# Fitting a minibinder to a pyridoxamine 5'-phosphate oxidase domain protein

This site poses a problem of mixed chemistry: a binder must cover a greasy helix and a cluster of aromatic rings while accommodating lysine-rich loops beside them. The target is a pyridoxamine 5'-phosphate oxidase N-terminal domain-containing protein from the PVC group. Every structure and binding effect here is a prediction model's informed guess, and none has been measured.

Target sequence: MKMKRAWMMMIVALAVLVGKGEEIKSYVLIKESADKQDVFLQEVAGFLEKAGHFYLATCEQDGARVRPIKYTFVIDNKLVLVTSKKKEMYAQIQKNPKVEIARTATDGSAYLRYKGTAELCTDEAVKAKIIGDYPFFAKNFKENLVIFAIAPEMAGIFPMKGGQAKTKVFSTRRH

Starting binder, with three helices in 79 residues: SRIARARRMLAEALKDAQMSDALIDDDDITLEDLEIMLNFTEDTMRVLANSGDDSPEARELMRILRDFRREVLREMRAQ

Predicted structure:
Amino acid sequence: MKMKRAWMMMIVALAVLVGKGEEIKSYVLIKESADKQDVFLQEVAGFLEKAGHFYLATCEQDGARVRPIKYTFVIDNKLVLVTSKKKEMYAQIQKNPKVEIARTATDGSAYLRYKGTAELCTDEAVKAKIIGDYPFFAKNFKENLVIFAIAPEMAGIFPMKGGQAKTKVFSTRRH
Amino acid sequence: SRIARARRMLAEALKDAQMSDALIDDDDITLEDLEIMLNFTEDTMRVLANSGDDSPEARELMRILRDFRREVLREMRAQ
């Protein structure tokens, strides 16, 4: 039996016992206040929250890898990932930091792409905020805890039934 | 009450389990993940066993926890 299926069966049984079976959340959103966020990034975050998960693509030498991610952290106008040095995606990102996020809206009206470079987050204030708000990350991952910020290169929400795409290309000046 | 206190502890554990679920990928389950699952399962079994809760829901949860613990341990031995 797949371990994730068995884990979910346990979570459901726990939720039933504590009277929260109807409120099992499969998605986490952590964001700064709306008045500090880029307006288009607010739309991106709303899209992902409504969709309930997204797919993160990473590179390997001879292929692509993709997995579902069921949370969004939006800090300093970037999507932020919390993971472990033990995960395959950590090694993949270390070898090639180019990543892309994709998700179709659950009603089929549009799809999202968010393309960028995964950078190691060294900002201690960002780390402290994430760990302070969700102590289980530090508890679970301990010294293996890694935080990546996805520096955006391009993002867009593309209608599938006609209409105008909303896109933003993020400039990076060479120094 | 003892049961009410235990159920509040289990409600907090549920929140942690849902967050951990968001980070577990079936195609990349590590020994780290298995240790997290095992520790969570054993801690939850202790809280439940100490609660005195003998409801049908508590008995079903204990059965599921025992089965899951056995499966996690088997998987850890396979790695």

Each variant applies one or more swaps to the parent, meaning the best design so far, and is judged against it. Swaps always refer to binder residues.

## The target's first helix and nearby loops

The first variant, p.Gln18Asn with p.Ile64Val, is far less likely to bind, by the model. In the parent, Gln18 hydrogen-bonds to the backbone of target Lys25, and Ile64 rests on target Met10. Both swaps shorten a side chain, but the variant has no reliable pose to show whether lost reach matters.

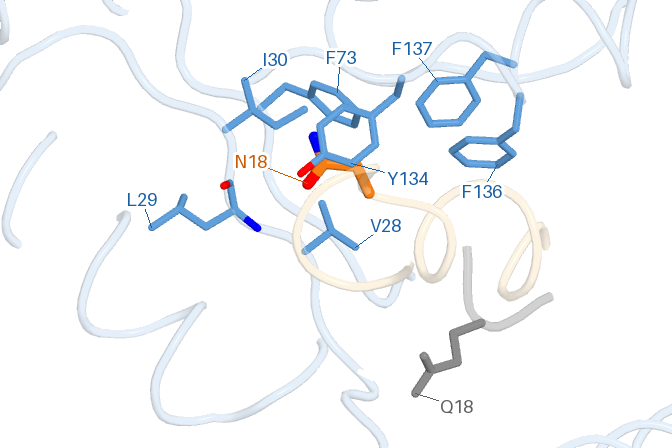
The p.Gln18Asn swap on the parent's pose near target Val28, Tyr134 and Phe136, with the old side chain gray, the new one orange and target residues blue. In every panel, a dashed line is a polar contact in that particular model; only those that persist from model to model count as bonds in the text.

Combining p.Asp53Thr and p.Glu57Tyr is inferior by the score. On helix 3, Tyr57 keeps the glutamate's contact with target Leu17, adds target Val16 and hydrogen-bonds to the backbone of target Ala13. Loop residue 53 loses its faint touch on target Leu17, and binder Met19 leaves target Phe137. Local gains evidently need not improve the whole.

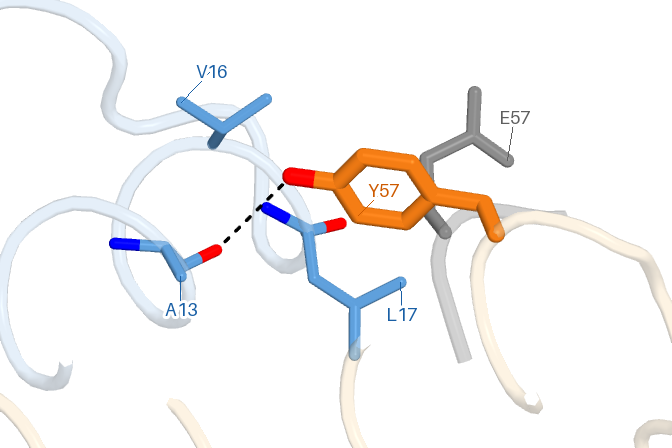
The p.Glu57Tyr swap by target Ala13, Val16 and Leu17, with the old binder laid onto the new pose.

With p.Arg7Lys, p.Leu48Thr and p.Glu71Lys, predicted binding becomes much less likely. Arg7 and Leu48 only graze target Leu17, while Glu71 lies against target Met3. Reversing a charge near the target's lysine-bearing N-terminus could be unfavorable, though the model cannot place this variant and no swap is isolated.

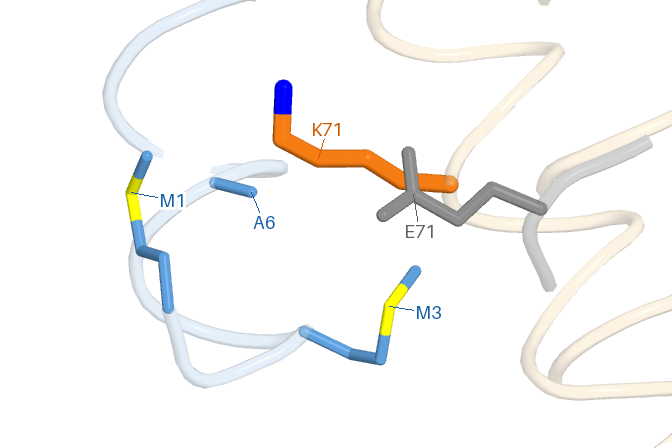
The p.Glu71Lys swap near target Met1, Met3 and Ala6.

On its own, p.Ile64Thr is far inferior by the score. A smaller, hydroxyl-bearing side chain replaces the hydrocarbon against target Met10, and the predicted complex becomes uncertain. This particular parent seems sensitive to the change, although that contact alone hardly explains so large a drop.

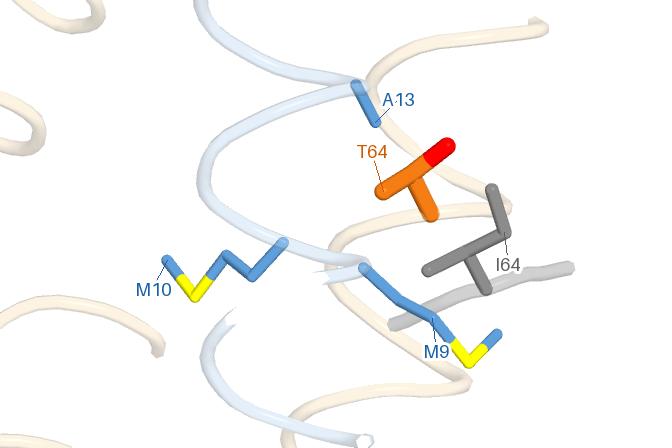
The p.Ile64Thr swap beside target Met9, Met10 and Ala13.

The model rates p.Ala22Glu much less likely to bind. Ala22, near the end of helix 1, nestles against target Lys70 and Tyr71. A glutamate might pair with lysine in principle, but the lack of a dependable pose suggests too little room for a long, charged group.

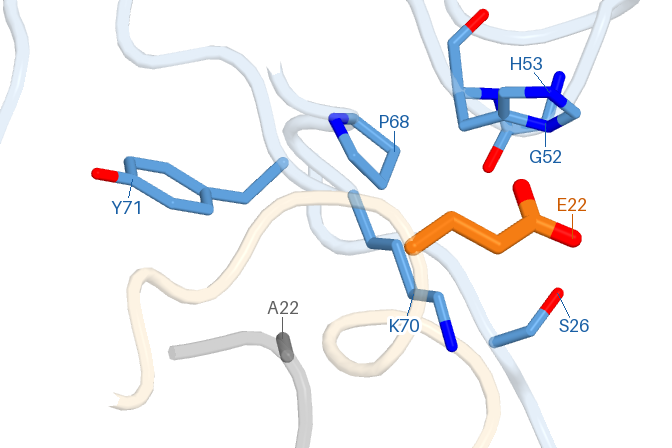
The p.Ala22Glu swap on the parent's pose near target Pro68, Lys70 and Tyr71.

Together, p.Leu34Phe, p.Leu61Asp and p.Glu75Tyr score as greatly inferior. Leu34 and Glu75 merely brush target Met3, whereas Leu61 covers target Ala13, Leu14 and Leu17. Burying a carboxylate on that oily patch is a plausible reason the docking turns uncertain, but the two new rings may contribute.

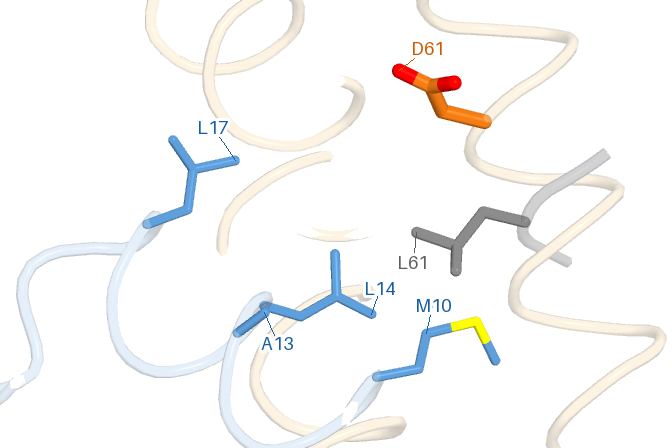
The p.Leu61Asp swap facing target Met10, Ala13, Leu14 and Leu17.

The pair p.Arg7Ile and p.Phe68Leu also leaves binding far less likely, by the model. Arg7 is peripheral, but Phe68 on helix 3 spans target Met3, Ala6 and Trp7. Leucine may not replace that broad aromatic face, though no trustworthy pose is available to check.

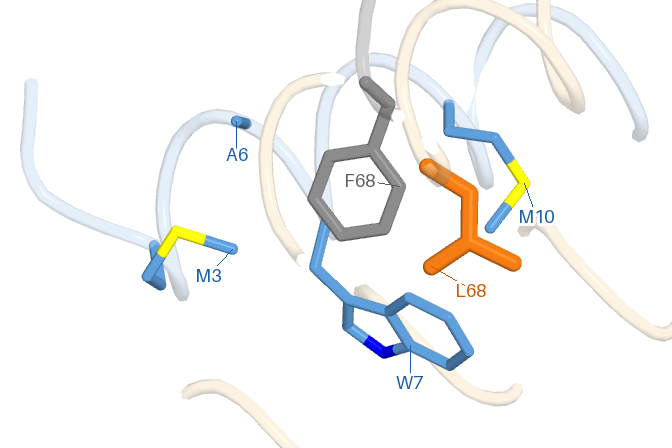
The p.Phe68Leu swap on the parent's pose by target Met3, Ala6, Trp7 and Met10.

A variant carrying p.Leu48Met and p.Glu75Asp is much inferior by the score. The original residues only skim target Leu17 and Met3, respectively. Such marginal contacts do not explain why conservative swaps leave the model unable to dock the binder convincingly.

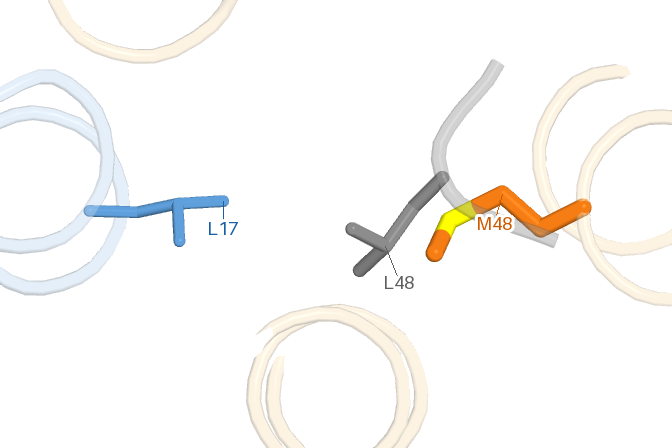
The p.Leu48Met swap on the parent's pose near target Leu17.

## The aromatic cluster and the Trp7 face

For p.Met19Ile, p.Leu23Phe and p.Phe68Leu, the computed chance of binding falls steeply. Met19 lies among target Val28, Tyr134, Phe136 and Phe137, while Leu23 meets target Tyr71, Phe136, Phe137 and Phe141. A branched isoleucine and a rigid ring may fit poorly here. The pose is unresolved, however, and the repeated swap at 68 could also be responsible.

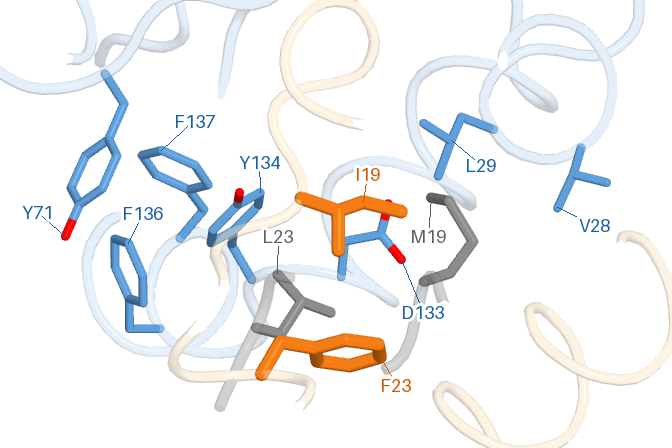
The p.Leu23Phe and p.Met19Ile swaps among target Tyr71, Tyr134, Phe136 and Phe137.

The single swap p.Met37Gln is more likely to bind, by the model, and becomes the parent. On helix 2, methionine touches target Met3 and Trp7, whereas glutamine keeps only Trp7. Binder Ile24 and Leu61 also shed contacts. An amide may suit a partly exposed spot beside the indole ring, but the contacts do not account for the gain.

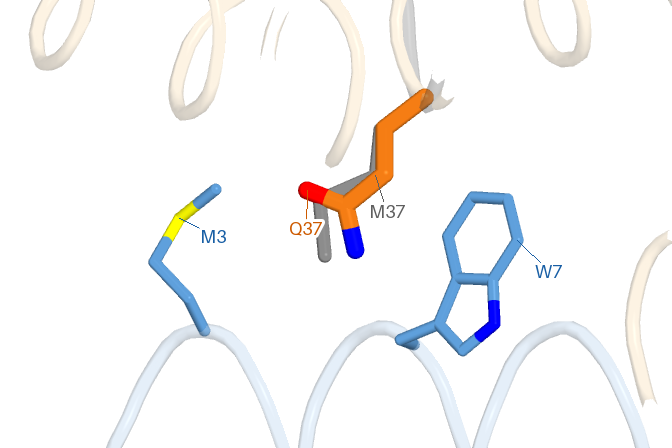
The p.Met37Gln swap beside target Met3 and Trp7.

Adding p.Leu23Met and p.Ile64Thr proves superior by the score, and both carry forward. Met23 retains target Tyr71, Phe137 and Phe141 while releasing Phe136, perhaps because a flexible chain settles easily among rings. Thr64 touches target Met9 as well as Met10. Elsewhere, binder Asp26 gains a salt bridge to target Lys4, and Gln18 loses its hydrogen bond to target Lys25. The same threonine was very costly earlier, so its effect appears to depend on the surrounding sequence.

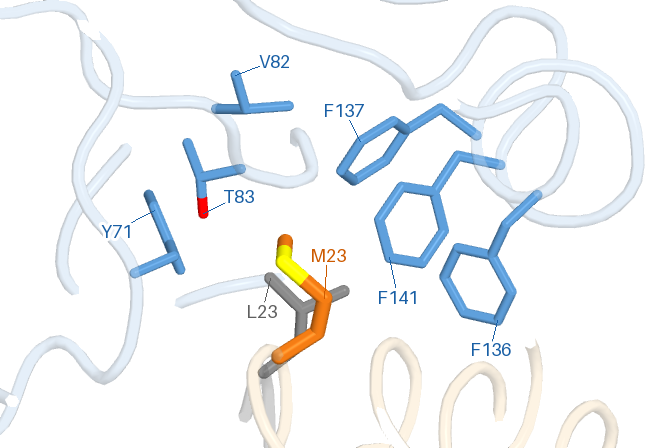
The p.Leu23Met swap among target Tyr71, Phe136, Phe137 and Phe141.

With p.Asp21Glu and p.Thr44Met, the design is about as likely to bind, by the model, so the parent stays. The longer Glu21 forms a salt bridge with target Lys70 but trades its hydrogen bond to target Trp7 for simple contact. Met44 reaches target Leu14, where threonine had no consistent partner. Gains and losses may cancel.

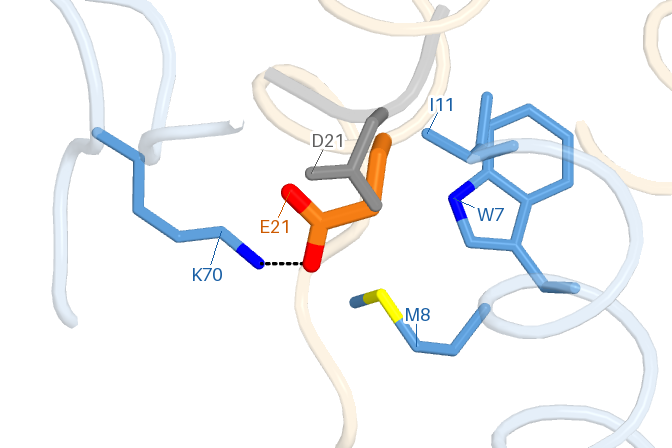
The p.Asp21Glu swap near target Trp7, Met8, Ile11 and Lys70.

The trio p.Ala13Phe, p.Ser20Met and p.Asp21Glu scores level with the parent and is not kept. Binder Phe13 still only brushes target Leu14, and Met20 meets target Trp7 and Phe136 as serine does. Glu21 now bridges target Lys4 and Lys70 while keeping the Trp7 hydrogen bond. Exposed salt bridges often gain little over contact with water, which may explain the tie.

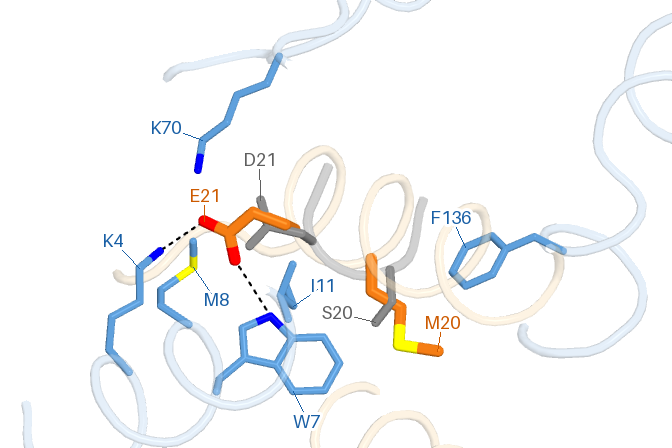
The p.Asp21Glu and p.Ser20Met swaps near target Lys4, Trp7, Lys70 and Phe136.

## Helix 2 and its surroundings

Introducing p.Gln18Glu, p.Leu34Trp and p.Ile36Leu makes binding far less likely, by the model. Gln18 now only skirts the target loop around Lys25, Leu34 touches target Met3, and Ile36 fits against target Phe136, Asn140 and Phe141. Added charge, bulk or altered branching could each disturb the fit, and the uncertain pose cannot separate them.

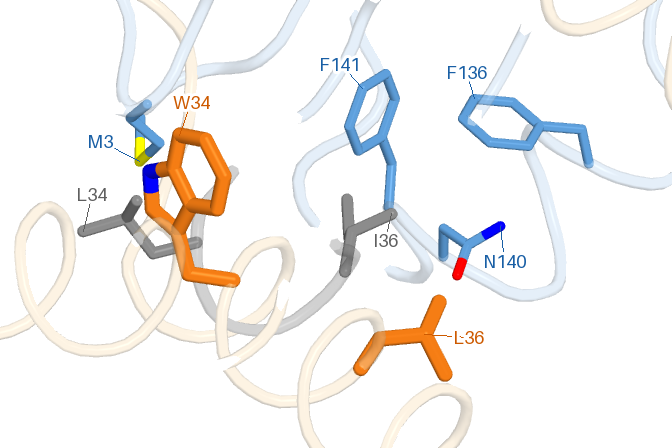
The p.Ile36Leu and p.Leu34Trp swaps on the parent's pose near target Met3, Phe136, Asn140 and Phe141.

Tested alone, p.Thr44Met is roughly equal by the score and is left behind. Methionine reaches target Met10 and Leu14, but binder Ala17, Ser20 and Gln37 all lose touch with target Trp7. The swap appears to redistribute contact without improving it.

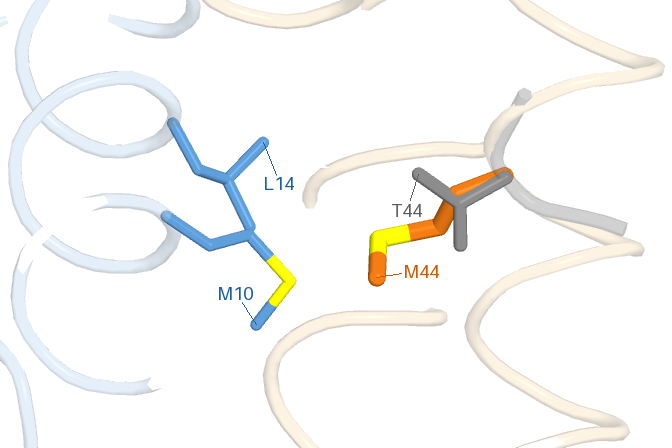
The p.Thr44Met swap facing target Met10 and Leu14.

The combination p.Ala22Ser, p.Asp25Asn and p.Glu32Ser comes out far inferior by the score. In the parent, Ala22 abuts target Lys70 and Asp25 lies against target Arg67. Glu32 hydrogen-bonds to target Ser84 and Asn144 and touches Lys86 and Phe141. Removing two acids from this basic region, including a well-connected glutamate, may be why no clear binding mode emerges.

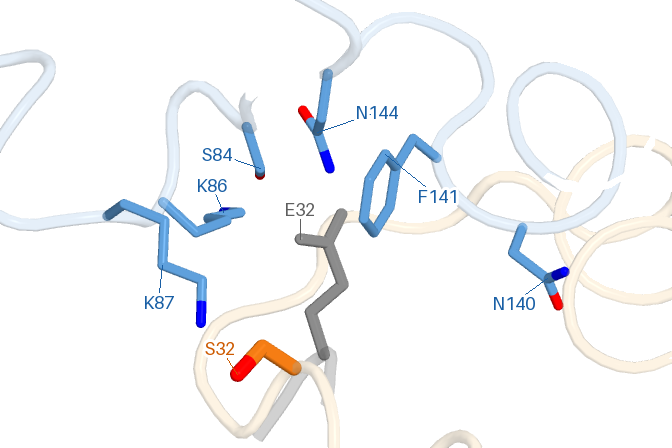
The p.Glu32Ser swap on the parent's pose near target Ser84, Lys86, Phe141 and Asn144.

A variant with p.Ser20Met, p.Phe40Ile and p.Glu71Asp is more likely to bind, by the model, and all three swaps are kept. Met20 offers more nonpolar surface to target Trp7 and Phe136. Phe40 rests on target Trp7 and Met10, whereas Ile40 only grazes Trp7 and Phe136. Asp71 keeps target Met3 but releases Lys2, and binder Asp16 gains a salt bridge to target Lys139. The smaller residue at 40 might make room for Met20, but no swap can take sole credit.

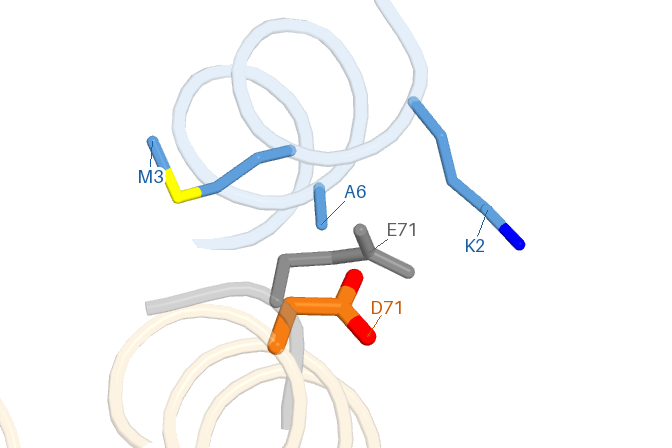
The p.Glu71Asp swap near target Lys2, Met3 and Ala6.

## What this target asks of a binder

That last variant is the best overall, far superior to the start by the score and with a confidently predicted interface. It carries p.Ser20Met, p.Leu23Met, p.Met37Gln, p.Phe40Ile, p.Ile64Thr and p.Glu71Asp.

Final sequence: SRIARARRMLAEALKDAQMMDAMIDDDDITLEDLEIQLNITEDTMRVLANSGDDSPEARELMRTLRDFRRDVLREMRAQ

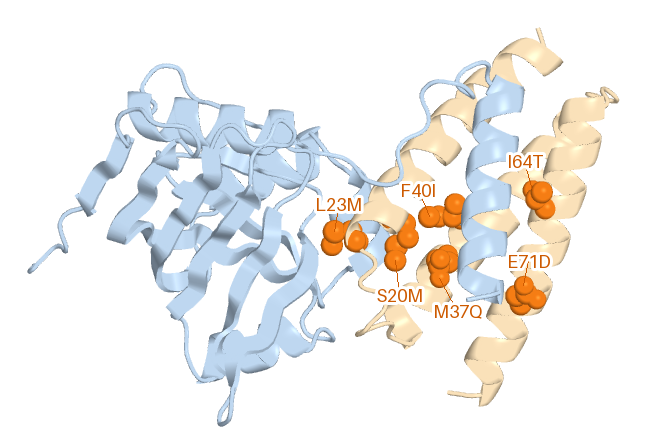
The whole final complex, with the target pale blue, the binder pale orange and side chains that differ from the start as orange spheres.

The predictions favor nonpolar cover along the target's first helix, supplied by binder Leu10, Leu14, Leu61, Leu65 and Phe68. Gln37 suits the edge of target Trp7, while Thr64 is favored only in the later background. Against target Phe136, Phe137 and Phe141, the preferred design uses flexible methionines at 19, 20 and 23 together with Ile36, and it keeps a small alanine at 22 beside target Lys70.

Around these patches, the model favors acids: binder Asp16, Asp26 and Asp33 pair with target Lys139, Lys4 and Lys87, and Glu32 hydrogen-bonds to target Ser84 and Asn144.

The predictions argue against glutamate at 22 and, less directly because other swaps came along, against charge at 61, a smaller side chain at 68 or loss of the acid at 32. Extra reach at 21 or 44 brings no predicted benefit, so a new contact is worth keeping only when the whole modelled interface improves.